User: How does a small helical binder grip a surface that mixes charged side chains, aromatic rings and small greasy patches? The site is on an interleukin from the fish Albula, and it spans both helices and loops.
Target sequence: MSEGRRTKTSSCRLSAALSLLYLVVMPTVGAGGPIMCSHDLIGFVQYIMGKDKDMNSIEERLYTPEITDFEKCPYSTLNCFTKEMKVLMYHSTVEGIKEISKGLDLIPKQEDSVHCPQCEVHREKPVMAFLQTLEQIMQRMNAQSCR
Starting minibinder: QYSKEFLEQAEQVKDLLPGQNPTRSKSLIKIGREDAELRYFAIELAKIRLEIHKGRLAKETNPEYREAYKEVIRNYEYLIAKLEQIEKEAKEKQ

The predicted pose of the binder on its target:
Amino acid sequence: MSEGRRTKTSSCRLSAALSLLYLVVMPTVGAGGPIMCSHDLIGFVQYIMGKDKDMNSIEERLYTPEITDFEKCPYSTLNCFTKEMKVLMYHSTVEGIKEISKGLDLIPKQEDSVHCPQCEVHREKPVMAFLQTLEQIMQRMNAQSCR
Amino acid sequence: QYSKEFLEQAEQVKDLLPGQNPTRSKSLIKIGREDAELRYFAIELAKIRLEIHKGRLAKETNPEYREAYKEVIRNYEYLIAKLEQIEKEAKEKQ
Repeated sequence: MSEGRRTKTSSCRLSAALSLLYLVVMPTVGAGGPIMCSHDLIGFVQYIMGKDKDMNSIEERLYTPEITDFEKCPYSTLNCFTKEMKVLMYHSTVEGIKEISKGLDLIPKQEDSVHCPQCEVHREKPVMAFLQTLEQIMQRMNAQSCR
Repeated sequence: QYSKEFLEQAEQVKDLLPGQNPTRSKSLIKIGREDAELRYFAIELAKIRLEIHKGRLAKETNPEYREAYKEVIRNYEYLIAKLEQIEKEAKEKQ
């Protein structure tokens, strides 16, 4: 049996192994659940990415977390894309942008379990690179959250 | 009090505050030249956000994030200075 943090003395009790499994499992299980499954959201992202001329003509650059930021800081990363979609809406009336923004607004508002950077500290990238990263993240989120 | 149009424009100001790259400041500077009430709002909001970012820098230990916050702070200071310069120039022309 493993000694848990609750027993600071060196106890060789059988219950220590169960306590170790319990302690290891509980924190990680509580930290990471499914986020949201949305095939419609990724479909709209893919649709506006097909509007190459319109998307590439936008000069505004968007804060673009990387896929590794999503792995460590899923909620802060998704919130940053949500905020930046509103900036894209300010600069473009392409059909589908508003629907993406509405879909991102449905993502649960939660805090990540670790310290995460603010949206503004990410590199700004062209709109197409931003959308490509958003698509990757939506694919990863669906893989974790859809059946 | 504040019109529906002002409130909508004020929401856009919140979205256009700068980060590591000052490019968003161009839009805010243009707005601040054209609308004195939105200029005042942008100055006050930027000052609040500047102090929040300074607090984040003080607590941040990751070297890359620290450098990013320093750049964000510099860009906020630049935006505030430009908007305050516009306000001073507008008052001198009256």

Expert: Burying a charge costs it its water, so polar groups need well-placed partners, while nonpolar patches need a close fit. All the structures and binding effects here come from computation rather than measurement. Each mutant is compared with the template, the best design so far.

User: Binder Q12 rests on target Y90, and G19's backbone hydrogen-bonds to target Y63. Binder R24 forms salt bridges with target E60 and E84, bonds to the R61 backbone, and lies against Y63 and V87. With Q12Y, G19D and R24I, which way would binding move?

Expert: Sharply downward, the predictions say, and no reliable pose emerges. Isoleucine cannot replace arginine's polar bonds, a plausible cause, though the other mutations may contribute.

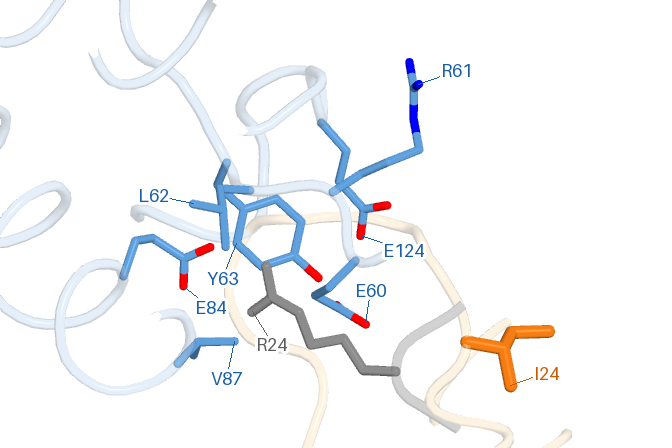
R24I overlaid on the template's pose near target E60, R61, Y63, E84 and V87, with the old side chain gray, the new one orange and the target's residues blue. In every panel, a dashed line is a polar contact in that particular model; only those that persist from model to model count as bonds in the text.

User: Binder D15 leans on target K86, and I31 grazes target Y90. Would D15E with I31K bind any differently?

Expert: Yes, more weakly in the model. E15 moves to target V87, and K31 finds no lasting partner. The binder also loses Q12's contact with target Y90 and R24's salt bridge to target E60, so the pair may unsettle nearby interactions.

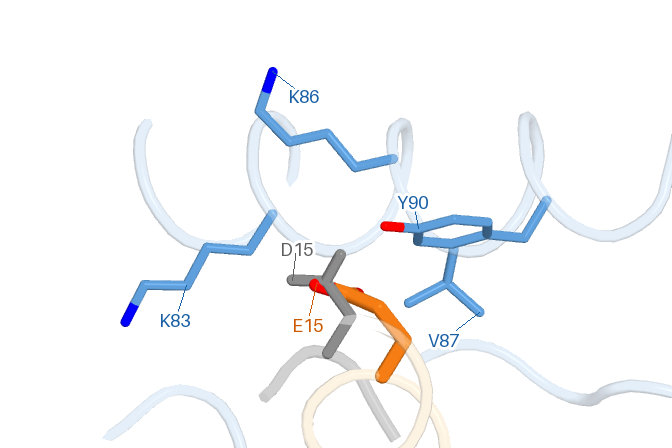
D15E with target K83, K86, V87 and Y90.

User: Binder L17 has no stable target contact, I31 grazes target Y90, and Y69 lies against target Q118 and V121, bonding to the Q118 backbone. Do L17M, I31E and Y69N make the binder less effective?

Expert: Yes, it is predicted to bind less well, and its placement is uncertain. Asparagine may be too small and polar to cover target V121, but its effect cannot be separated from the others.

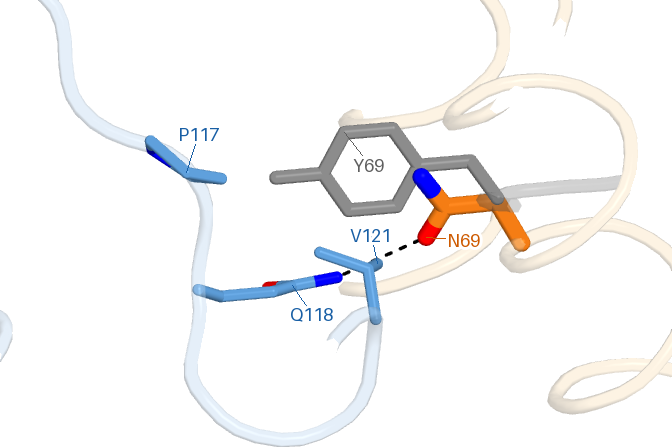
Y69N with target P117, Q118 and V121.

User: The binder's own E60 hydrogen-bonds to target H115. Does a mutant combining E60D with Y69L, at the Q118 and V121 contact, hold on more tightly?

Expert: Seemingly not; its predicted grip loosens, with no dependable pose. Aspartate shortens the reach and leucine lacks a hydroxyl, so two hydrogen bonds could be at risk together.

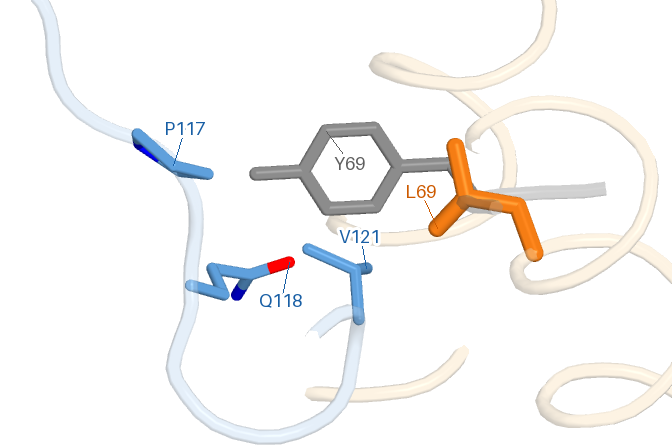
Y69L with target P117, Q118 and V121.

User: Binder T23 brushes target E60, R24 bridges target E60 and E84, and V72 sits against target E120. Assume T23K, R24S and V72K. Is binding predicted to drop?

Expert: Yes, steeply, and the model cannot settle on a pose. Serine is too short to span the glutamates, and the added lysines apparently do not compensate.

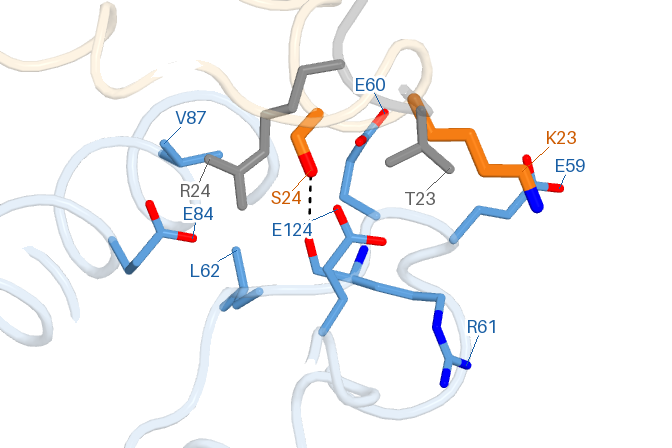
R24S and T23K with target E59, E60, R61 and E84.

User: Binder Y65 rests on target P117. Does Y65G, together with R24Q at the salt bridges, reduce affinity?

Expert: Yes, computed affinity falls greatly, with no trustworthy pose. Glutamine can hydrogen-bond but has no charge, while glycine removes a ring and may weaken its helix.

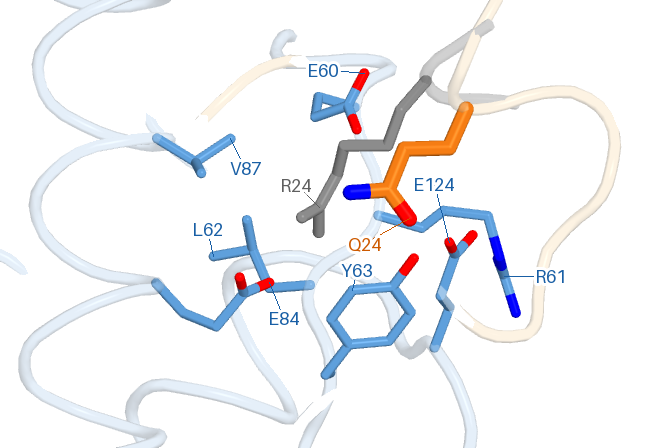
R24Q overlaid on the template's pose near target E60, R61, Y63 and E84.

User: Binder D15 touches target K86, and Y69 touches target Q118 and V121. Where would D15E with Y69V send binding?

Expert: Most likely downward, by prediction, and the pose is unresolved. Valine is short and poorly suited to helices, but D15E has now appeared in two weaker mutants, so either could be responsible.

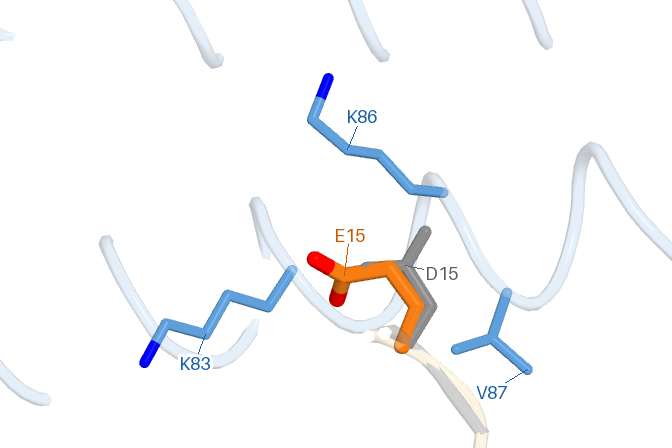
D15E overlaid on the template's pose near target K83, K86 and V87.

User: Binder Q12 lies on target Y90, and Y65 on target P117. Would Q12L with Y65I change binding?

Expert: Yes, it is expected to weaken. Both new residues keep those partners, and binder Q20 and N21 even gain backbone hydrogen bonds to target Y63. The contacts do not explain the decline.

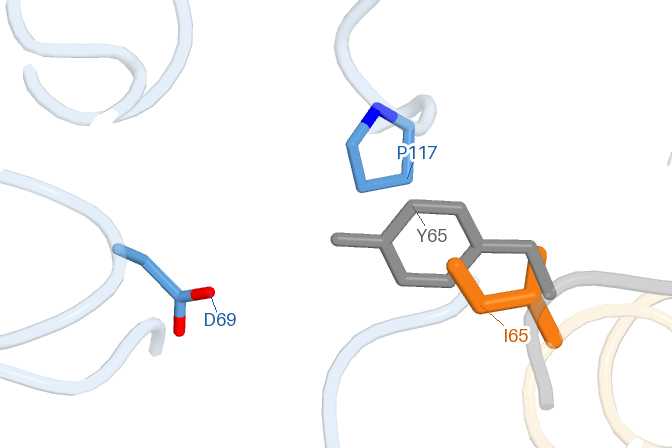
Y65I with target D69 and P117.

User: Binder R24 pairs with target E60 and E84, binder E60 bonds to target H115, and A68 touches target V121. Do R24K, E60G and A68G make it less effective?

Expert: Yes, far less in the predictions, leaving no credible pose. Lysine keeps the charge but lacks arginine's flat group of several hydrogen-bond donors, which may matter here. The glycines could also loosen the binder.

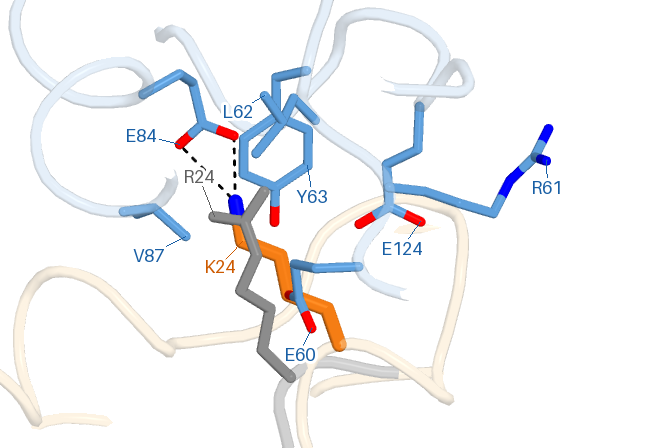
R24K with target E60, R61, Y63 and E84.

User: Binder R56 touches and hydrogen-bonds to target Q118, while Y76 skims target E120. Does the R56Y, Y76R mutant hold on more tightly?

Expert: Seemingly yes; predicted binding improves, and this becomes the template. Y56 lies against target Q118 without the hydrogen bond, and R76 forms a salt bridge with target E120, which may help. Binder Q20 also leaves target V121 and, with N21, takes over G19's backbone bonding to target Y63.

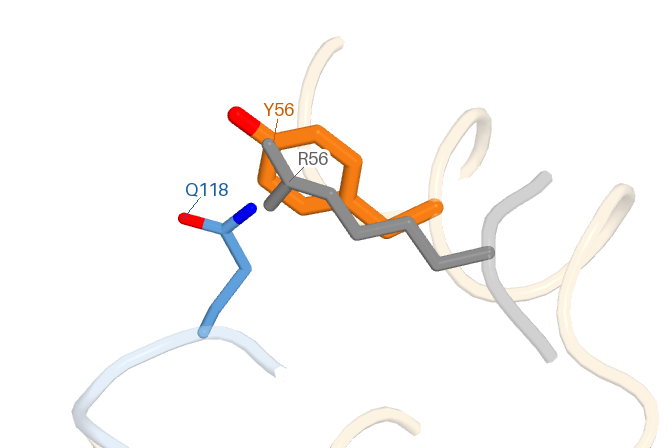
R56Y with target Q118.

User: Binder D15 still meets target K86, R24 the two glutamates, and binder E60 target H115. Assume D15E, R24H and E60N. Is a drop predicted?

Expert: Yes, a large one, with no convincing pose. Histidine is shorter than arginine and mostly neutral, so it probably cannot sustain the salt bridges, though the other mutations cloud that reading.

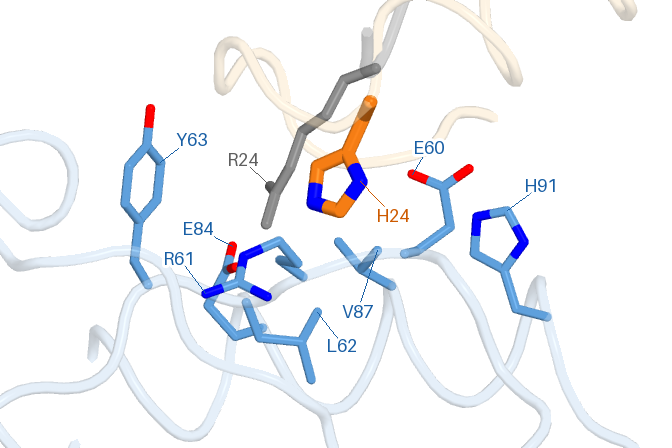
R24H with target E60, R61, E84 and H91.

User: Neither binder P18 nor R49 keeps a contact with the target. Do P18K and R49S reduce affinity?

Expert: No, modelled affinity rises, and both are carried forward. K18 reaches target K83, while S49 makes no stable contact. Binder H53 now meets target E120 and Y56 hydrogen-bonds to target Q118, though N21 loses its bond to target Y63. Two lysines hardly attract, so the benefit may be indirect, perhaps from freeing the backbone of a proline.

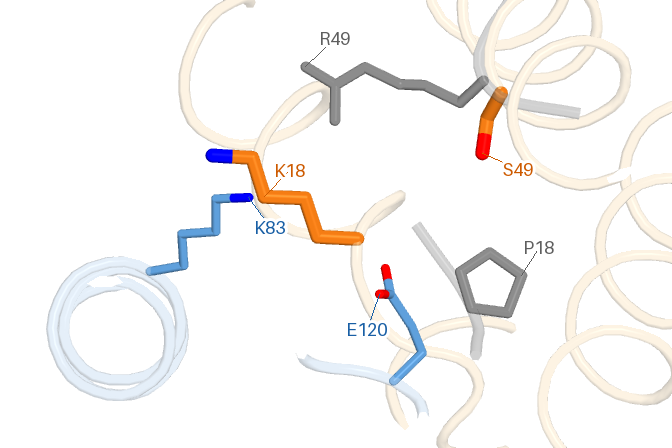
P18K and R49S near target K83 and E120, with the old binder overlaid on the new pose.

User: Binder K18 touches target K83, Q20's backbone bonds to target Y63, and Y69 still contacts target Q118 and V121. Which way would K18R, Q20L and Y69R move binding?

Expert: Upward, by prediction, making this the template. R18 only grazes target K86 and E120, L20 grazes target Y63 and E120, and R69 keeps just the packing on target Q118. Binder R24 settles against target Y63 and Y65 against target H115, while H53 leaves target E120. These exchanges offer no clear explanation.

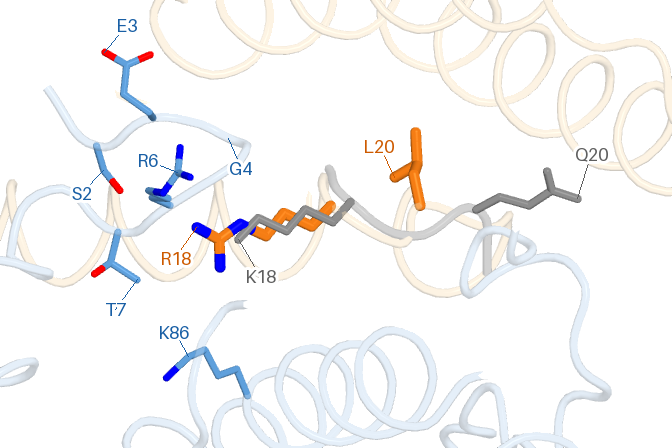
K18R and Q20L near target S2, E3, G4, R6, T7 and K86, with the old binder overlaid on the new pose.

User: Binder Q12 rests on target Y90, R69 rests on target Q118, and Y40 has no stable target contact. Would Q12K, Y40R and R69L bind differently?

Expert: Yes, much more weakly in the model, and the pose shifts. K12 stays on target Y90, which D15 now also reaches, L69 moves to target V121, and R40 finds no partner. The binder loses its N21 bond to target E124, its E60 bond to target H115 and R24's packing on target Y63. The shift may be what costs it.

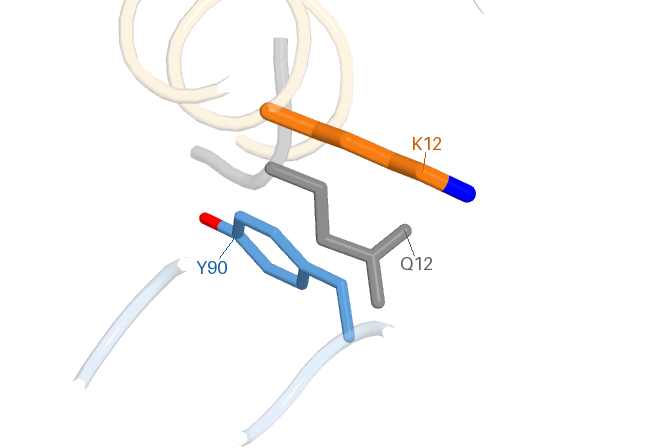
Q12K with target Y90.

User: Binder L45 has no lasting target contact, R69 lies on target Q118, and R76 now only brushes target E120. Do L45Q, R69L and R76Y make the binder less effective?

Expert: No, it is predicted to bind better, and becomes the template. L69 covers target V121, a sensible nonpolar match, while Q45 and Y76 make no stable contact. Binder N21 gains bonds to target E60 and the R61 backbone, and T23 meets target E60, although contacts with target H115 are lost. Since R69L is shared, the previous mutant's decline probably owes more to Q12K or Y40R.

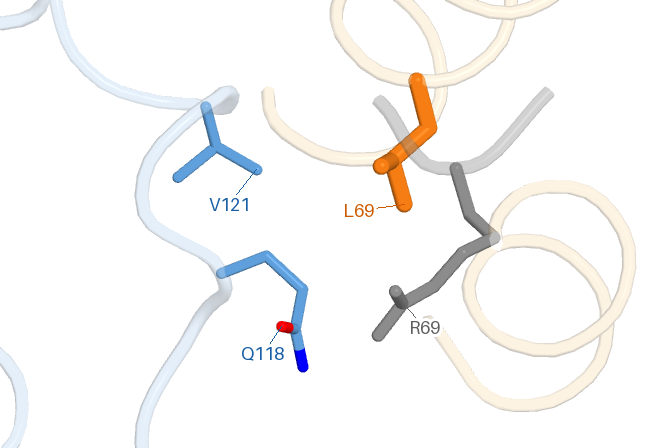
R69L with target Q118 and V121.

User: Binder D15 leans on target K86, and R24 engages target E60, R61, Y63, E84 and V87. Does the D15P, R24Y mutant hold on more tightly?

Expert: Seemingly not; its predicted grip loosens greatly. P15 still touches target K86. Y24 lies against target E60, L62 and V87 and hydrogen-bonds to E84 and the R61 backbone, but both salt bridges vanish. Losing that charge is a likely cause, and proline may also distort the first helix.

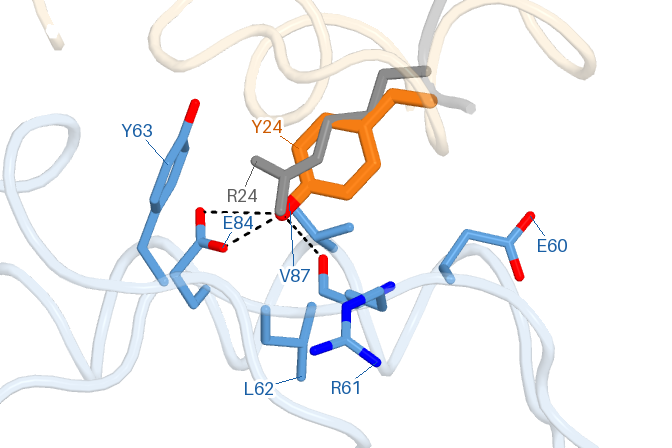
R24Y with target E60, R61, L62, E84 and V87.

User: Which design comes out best overall?

Expert: The template made by L45Q, R69L and R76Y. It is predicted to bind far better than the start, with a confidently modelled interface. Its net mutations are P18R, Q20L, L45Q, R49S, R56Y and Y69L.
Final sequence: QYSKEFLEQAEQVKDLLRGLNPTRSKSLIKIGREDAELRYFAIEQAKISLEIHKGYLAKETNPEYREALKEVIRNYEYLIAKLEQIEKEAKEKQ

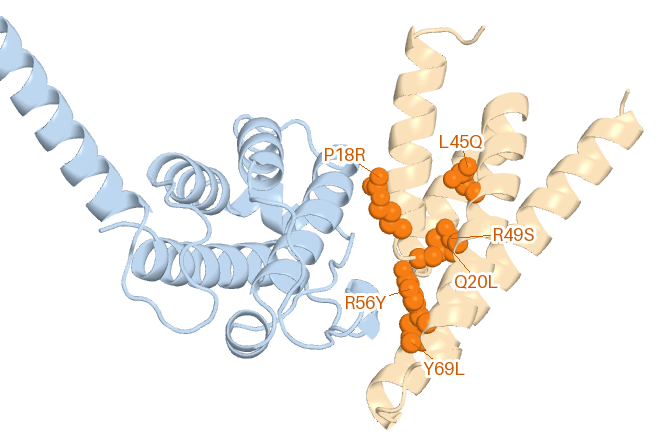
The final complex, with the target pale blue, the binder pale orange and side chains that differ from the start as orange spheres.

User: What does this target want from a binder?

Expert: Above all, the predictions favor arginine at binder position 24, pairing with target E60 and E84. Every mutant replacing it fares far worse, even with lysine, though each carries other mutations too. Beside it, N21 supplies hydrogen bonds to target E60, E124 and the R61 backbone, and L20's backbone bonds to target Y63.

Around target P117 and V121, they favor nonpolar cover from binder Y65, A68 and L69, although position 69 also accepts tyrosine or arginine and depends on its context. Binder Y56 lies on target Q118, with H53 and V72 against target E120. On the other flank, binder Q12, L16 and S27 meet target Y90, D15 meets target K86, and R18 meets target K83.

The predictions argue against removing R24 and, more tentatively, against replacing Q12, D15, I31, Y65 or the binder's E60, since those mutations appear only in weaker combinations.